# Antibody variants against a PARP-type domain-containing protein from Eubacteriales

Target: MQDCRKCGLAVSDAAEPQQIRCYASGRLIPPADQLHRWQCLYYMEPVVEDGNVLTAEQLYLIKQAELDAQK

Starting antibody Fv, with heavy (HC) and light (LC) chains each numbered sequentially: VH: EVQLVESGGGLVKPGGSLRLSCAASGFSVSKGLMNWVRQAPGKGLEWVGRIRPKLLNTPTDYAAPVKGRFTISRDDSKNTLYLQMNSLKSEDTAVYYCTTNGLTELLEWDRPYWGQGTLVTVSS VL: QSVLTQPPSVSGAPGQRVTISCTGSSSDDDDGSDIYWYQQLPGTAPKLIIYGNNIRPSGVPDRFSASKSGPSASLAITGLQAEDEADYYCQSDEDYFFDSLVFGTGTKVTVL

The predicted pose of the binder on its target:
């Protein structure tokens, strides 16, 4: 089970914290799809590096590099 | 009421350039996931590219046949999406549609909206 | 870019039921994507008739219905009428790598 609410690529506006966009797809993720059994290739837990939480964009670039290396 | 109105289509020679506009109303264009989709005469629908919402600080993505020639941009003050098309080829002849989905202002996660399209003809 | 496969054409007499299949060319049906259906009358823009796999927007007759099961999606039109003669496209809201919208190859519905 993966949970988009816990994904490092999940982005929300502070004014609307329940409305989650996936950085990878750009999609507004329906509540019913946020906790799911299918395996998202871009799912990534938040990362802290040198005391800083990496942004969704930074994680996306890391994931893209990982996926490209597997080719 | 959400509306998308494309304009700027016309006849252009191969190698030429054209800029399409998509005027949005009923939502902020900066908050939508915006796509361009085209349809050649007698053919099916083909994704052209997208621009992600401002919340995502957002890069654009393009289909392989148009990458490097087409550029998507957005003017938030005019609530308008643009498609700049350069180095046009005859295979770019199509009706061009803008579409959006996931409109947070309307609490709509999965309900897409489409414009009526604008025709681009690339011919000698 | 990926494509969803549809039959090129289907036909039926007035009052009959027709169905249109929509299948992916890979296992991306397990990626949690939703399927959309569009009706396109000649010379017009695509009109949304189904979103979220099986939800009709307001104003779409209940003789249109759809389902998704595993790798396959299906649109059904019951009580076929002359005005249903159109091209129909399925669409997935993303492909396996989130690169694009993925459209079906299109199906022409003919009313006999």
């Amino acid at each position: 089970m993966q949970d988009c609410r816990k994904c490092g690529l999940a982005v929300s506006d502070a004014a609307e914290p329940q409305q989650i966009r996936c950085y990878a797809s750009g999609r507004l993720i329906p509540p019913a799809d946020q906790l799911h059994r299918w395996q998202c290739l871009y799912y990534m837990e938040p990362v802290v590096e040198d005391g800083n939480v990496l942004t969704a964009e930074q994680l996306y670039l890391i994931k893209q590099a990982e996926l490209d290396a597997q080719k | 009421e959400v509306q998308l109105v494309e304009s700027g289509g016309g006849l252009v020679k191969p190698g030429g350039s054209l800029r399409l506009s998509c005027a949005a109303s009923g939502f902020s264009v900066s908050k939508g996931l915006m796509n361009w989709v085209r349809q050649a005469p007698g053919k099916g629908l083909e994704w052209v590219g997208r621009i992600r919402p401002k919340l995502l600080n957002t890069p654009t993505d393009y289909a392989a046949p148009v990458k490097g020639r087409f550029t998507i941009s957005r003017d938030d003050s005019k609530n308008t999406l643009y498609l700049q098309m350069n180095s046009l080829k005859s295979e770019d002849t199509a009706v061009y549609y803008c579409t959006t989905n996931g409109l947070t202002e309307l609490l709509e996660w999965d309900r897409p909206y489409w414009g009526q399209g604008t025709l681009v003809t690339v011919s000698s | 870019q990926s494509v969803l496969t549809q039959p090129p054409s289907v036909s039926g007499a007035p009052g009959q039921r027709v169905t249109i299949s929509c299948t992916g060319s890979s296992s991306d049906d397990d990626d949690g994507s939703d399927i959309y259906w569009y009706q396109q009358l000649p010379g017009t823009a695509p009109k949304l008739i189904i979103y979220g796999n099986n939800i009709r927007p307001s104003g779409v007759p209940d003789r249109f219905s759809a389902s998704k099961s595993g790798p396959s999606a299906s649109l059904a039109i019951t009580g076929l009428q002359a005005e249903d003669e159109a091209d129909y496209y399925c669409q997935s809201d993303e492909d396996y790598f989130f690169d694009s919208l993925v459209f079906g190859t299109g199906t022409k519905v003919t009313v006999l």

All structures and binding outcomes here are computed predictions, with no affinity measurements behind them.

## HC G32A, HC W109F and LC D28N

Together, HC G32A, HC W109F and LC D28N sharply decreased predicted affinity. HC W109, in CDR-H3, had covered target L28 through P31 and hydrogen-bonded to the I29 backbone. HC G32 had grazed target R21, while LC D28 had no steady contact. The variant could not be placed reliably, and no single change could be blamed. The starting design was kept.

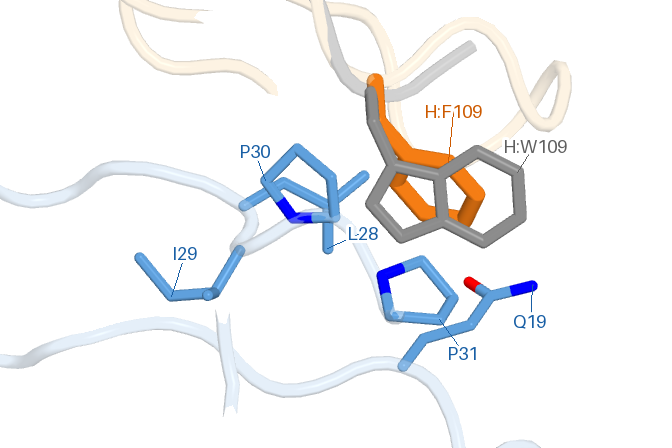
HC W109F overlaid on the earlier pose near target Q19 and L28 through P31, with the old side chain gray, the new one orange and target residues blue. Here and below, any dashes link polar atoms that lie close in one sampled model; the text goes by what most predictions agree on, which may be fewer bonds.

## HC L56F

HC L56F was expected to give a weaker binder than the starting design and was dropped. This CDR-H2 leucine had nestled among target V11, R21, Y23 and G26. The variant's pose was uncertain, perhaps because a rigid aromatic ring fitted that space poorly.

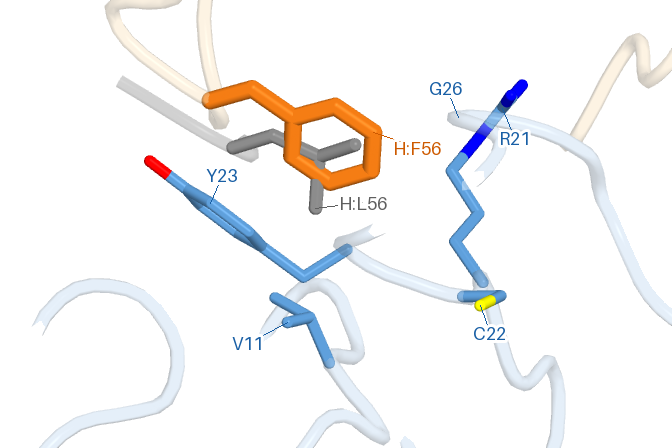
HC L56F with target V11, R21, C22, Y23 and G26.

## HC W109F and LC Y96R

With HC W109F and LC Y96R, predicted affinity increased, making this the best design so far. HC F109 still covered target L28 through P31, though it could not donate tryptophan's hydrogen bond to I29. In CDR-L3, LC R96 lay against target L41, as the tyrosine had. These contacts did not explain the gain, but suggested that the hydrogen bond was dispensable.

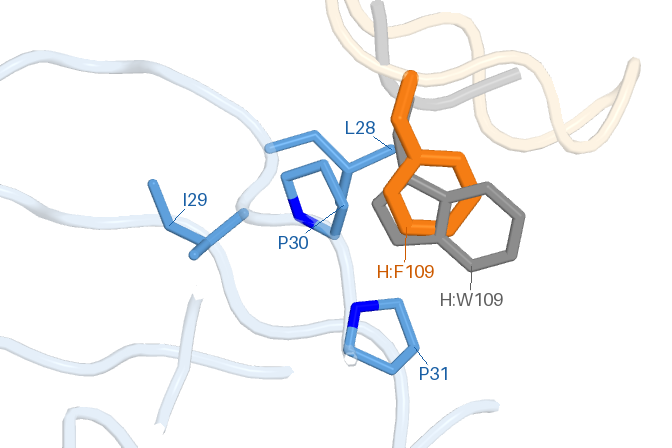
HC W109F beside target L28, I29, P30 and P31.

## HC K31R, HC F109K and LC G32P

The variant combining HC K31R, HC F109K and LC G32P was less likely to bind, by the model, and was set aside. HC K109 traded the ring's packing on target L28 through P31 for a salt bridge with target D33, and HC D110 no longer sat near that like charge. HC R31 kept the backbone hydrogen bond to target R21, and LC P32 pressed on target W38, which glycine had only brushed. Lost packing or proline's stiffness may have outweighed the new contacts.

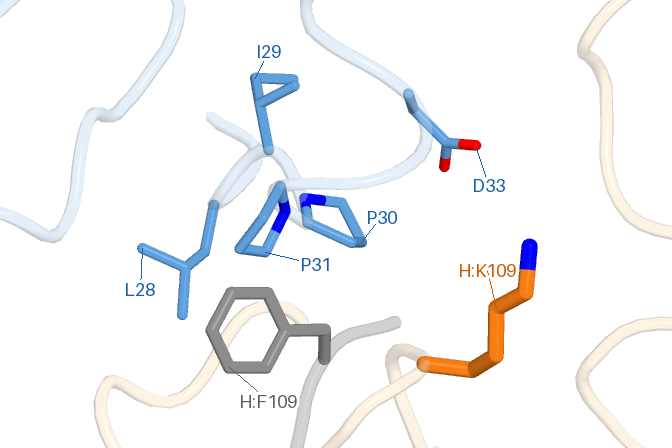
HC F109K with target L28 through P31 and D33.

## HC G32K and LC D31G

Pairing HC G32K with LC D31G gave a much weaker predicted binder than the best design so far, and neither was kept. HC G32 had lacked a steady contact and LC D31 had only skimmed target W38. No reliable pose emerged. Both changes involved glycine, so altered loop shape was one possible cause.

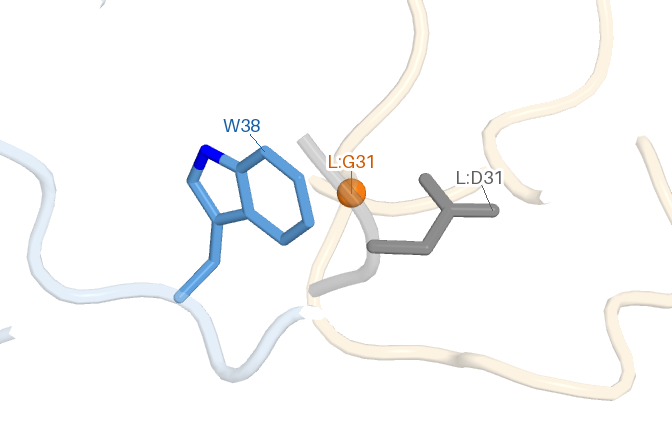
LC D31G overlaid on the earlier pose near target W38.

## HC T104K and LC F97L

Predicted affinity fell steeply with HC T104K and LC F97L, and the pair was discarded. HC T104 had rested on target Q19 and L28. LC F97 had packed against target L41 and K71 while its backbone bonded to Y42. A long, positive lysine may have been unwelcome near target R21 and R27, but without a dependable pose this remained speculation.

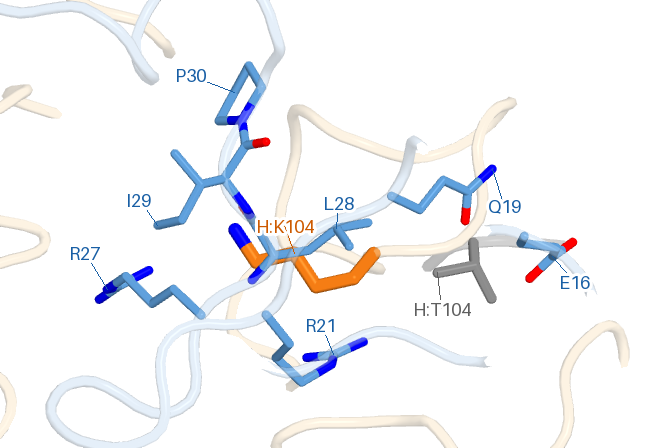
HC T104K overlaid on the earlier pose, near target residues including Q19, R21, R27 and L28.

## LC R96S

LC R96S left the antibody far less likely to bind, by the model, so arginine stayed. Both tyrosine and arginine had reached target L41 from here. The serine variant had no convincing pose, suggesting that the position needed a larger side chain.

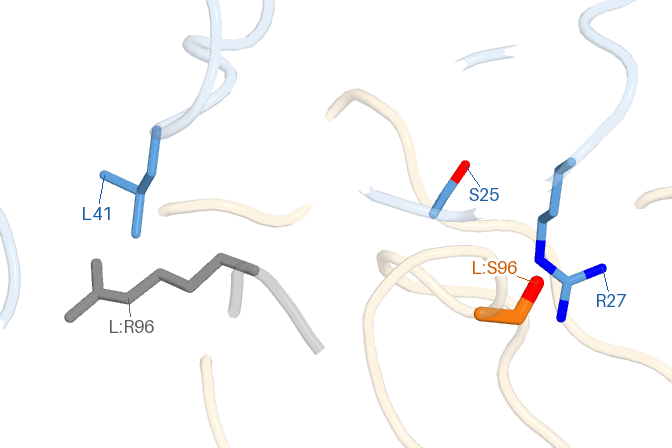
LC R96S overlaid on the earlier pose with target S25, R27 and L41.

## LC D93S

LC D93S was expected to make a much weaker binder and was rejected. The CDR-L3 aspartate had packed against target R27 and formed a salt bridge with it. Neutral serine could not supply that charge pairing, which probably explained why the model found no reliable pose.

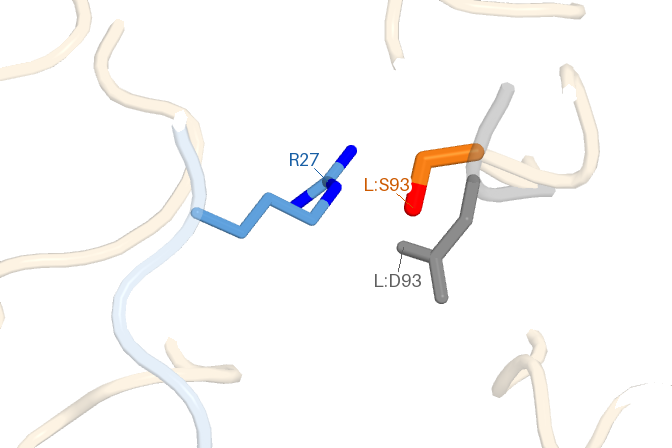
LC D93S overlaid on the earlier pose beside target R27.

## HC F109K, HC D110N and LC F97L

Predicted affinity rose with HC F109K, HC D110N and LC F97L, and this variant became the best design so far. HC K109 again exchanged ring packing for a salt bridge with target D33. At HC 110, asparagine gave up a salt bridge to target R27 but removed a like charge near D33, hydrogen-bonded to the L28 backbone and packed on P30. LC L97 kept the backbone bond to target Y42 while losing the packing on L41 and K71.

Elsewhere, HC T104 gained a backbone hydrogen bond to target Q19, HC L106 packed on Q19, and LC E94 met target R27. Better charge matching around D33 may have helped. However, HC F109K and LC F97L had each appeared in a variant predicted to be weaker, so the credit belonged to the combination.

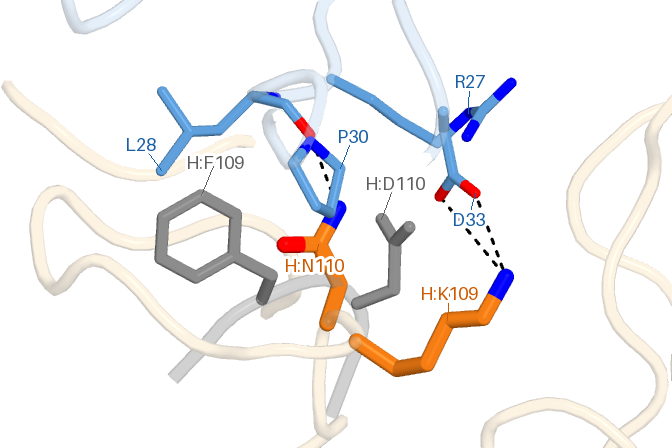
HC F109K and HC D110N with target R27, L28, P30 and D33, the old binder overlaid on the new pose.

## LC F98G

LC F98G greatly decreased predicted affinity and was not retained. The phenylalanine had packed against target A24, S25, C40 and Y42, a surface that glycine scarcely reached. HC T104 and L106 also lost their contacts with target Q19, and HC N110 its packing on P30. The ring thus appeared to steady the wider interface.

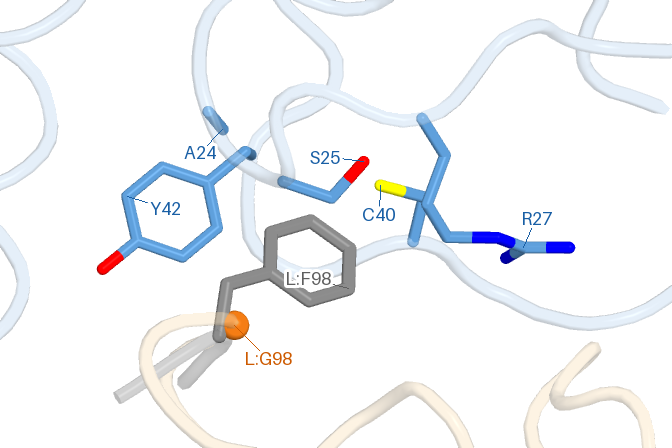
LC F98G with target A24, S25, R27, C40 and Y42.

## LC D30V

By the model, LC D30V made binding much less likely, so aspartate remained. In CDR-L1 it had rested against target W38, whereas valine made no steady contact despite being more hydrophobic. The same heavy-chain contacts with target Q19 and P30 disappeared, hinting at a shift in the loop or the overall pose.

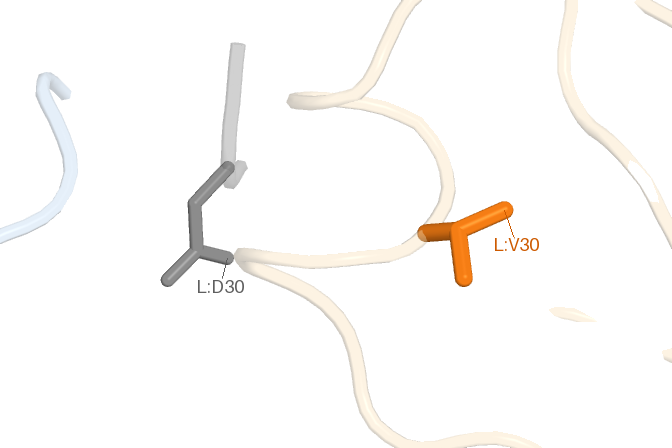
LC D30V with the old binder overlaid on the new pose, and no target residue close enough to draw.

## HC L55H, HC K109M and HC N110M

The variant carrying HC L55H, HC K109M and HC N110M was expected to be a far weaker binder and went no further. HC L55 had covered target V11, S12 and D13. The methionines could reproduce neither the salt bridge to target D33 nor asparagine's side-chain hydrogen bonding. Any of these changes might have contributed, and the pose was unresolved.

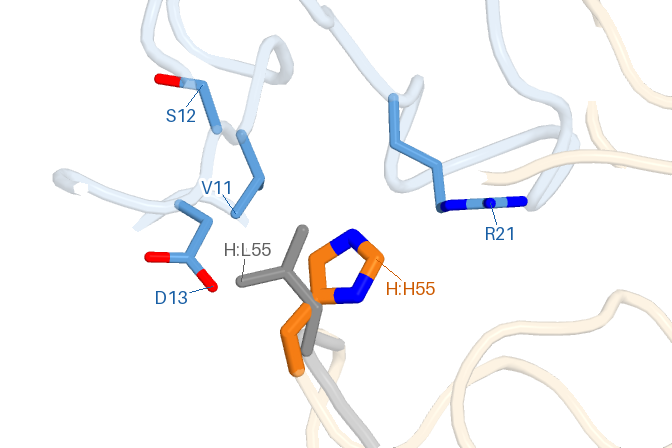
HC L55H overlaid on the earlier pose with target V11, S12, D13 and R21.

## HC L56V, HC G102A and LC F98N

A large drop in predicted affinity followed HC L56V, HC G102A and LC F98N, and none was adopted. Valine shortened the side chain facing target V11 and Y23, alanine replaced a glycine whose backbone bonded to target R21, and asparagine removed the ring beside target Y42. No trustworthy pose resulted. Losing that ring might have sufficed, given the outcome of LC F98G.

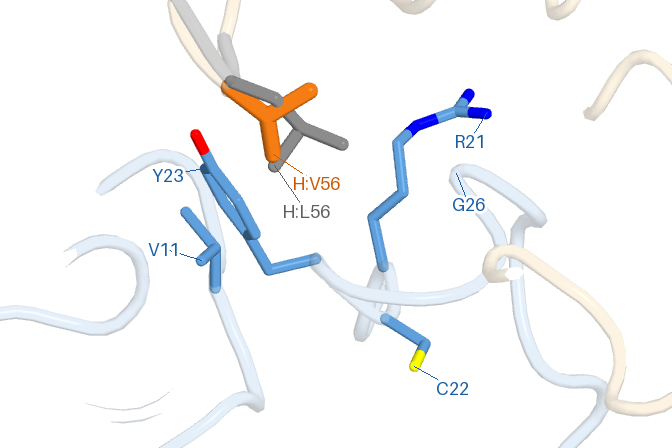
HC L56V overlaid on the earlier pose with target V11, R21, C22, Y23 and G26.

## HC L55S

HC L55S markedly lowered predicted affinity, and leucine was kept. Leucine had packed along target V11, S12 and D13, while serine only grazed V11 and R21. HC R52 gained a hydrogen bond to target Y60, but HC T104 and L106 lost their contacts with Q19, and LC E94 its packing on R27. Nonpolar bulk seemed important at this CDR-H2 position.

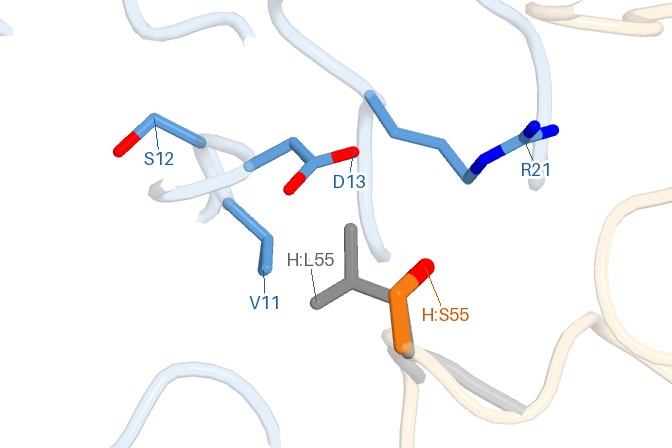
HC L55S with target V11, S12, D13 and R21.

## HC P59A

HC P59A was expected to be a stronger binder and became the best design so far. Proline and alanine alike made only slight contact with target Y23, but nearby HC R52 shifted its packing from target G26 to Y23. Removing proline's constraint may have let CDR-H2 settle more favorably.

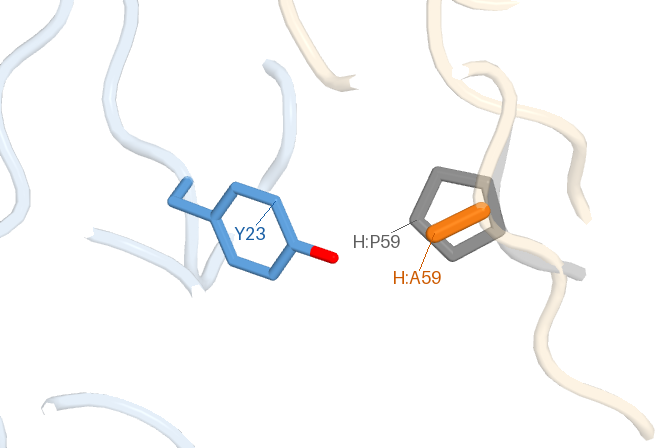
HC P59A beside target Y23.

## The resulting design

The best design overall carried HC P59A, W109K and D110N with LC Y96R and F97L. It had a confidently modelled interface and was expected to be a much stronger binder than the starting antibody.

Final sequences: VH: EVQLVESGGGLVKPGGSLRLSCAASGFSVSKGLMNWVRQAPGKGLEWVGRIRPKLLNTATDYAAPVKGRFTISRDDSKNTLYLQMNSLKSEDTAVYYCTTNGLTELLEKNRPYWGQGTLVTVSS VL: QSVLTQPPSVSGAPGQRVTISCTGSSSDDDDGSDIYWYQQLPGTAPKLIIYGNNIRPSGVPDRFSASKSGPSASLAITGLQAEDEADYYCQSDEDRLFDSLVFGTGTKVTVL

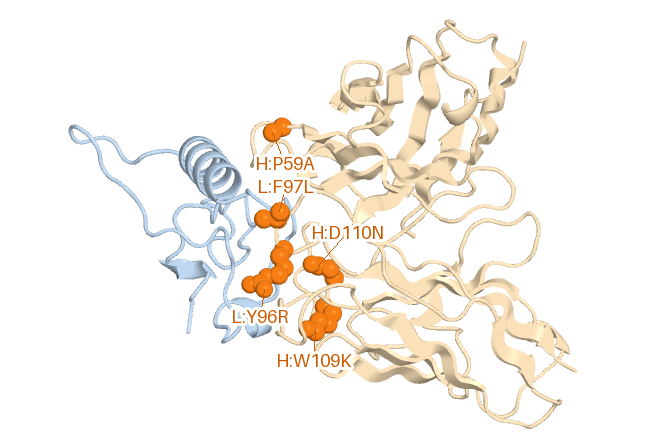
The final complex, with the target pale blue, the binder pale orange and side chains differing from the start as orange spheres.

## What the target wants

The predictions favored nonpolar packing on the target's loops: leucines at HC 55 and 56 against V11 through D13 and around Y23, and an aromatic ring at LC 98 against A24, S25, C40 and Y42. They also favored matched charges, with LC D93 and E94 facing target R27, and HC K109 facing target D33 when accompanied by HC N110 and LC L97. The backbones of HC K31, G102 and T104 and LC L97 supplied hydrogen bonds to target R21, Q19 and Y42.

Aspartate at LC 30, a large side chain at LC 96 and alanine at HC 59 were also preferred, for less certain reasons. The changes to avoid, by the model, were shrinking HC 55, LC 96 or LC 98, putting phenylalanine at HC 56 or valine at LC 30, and removing the negative charge at LC 93.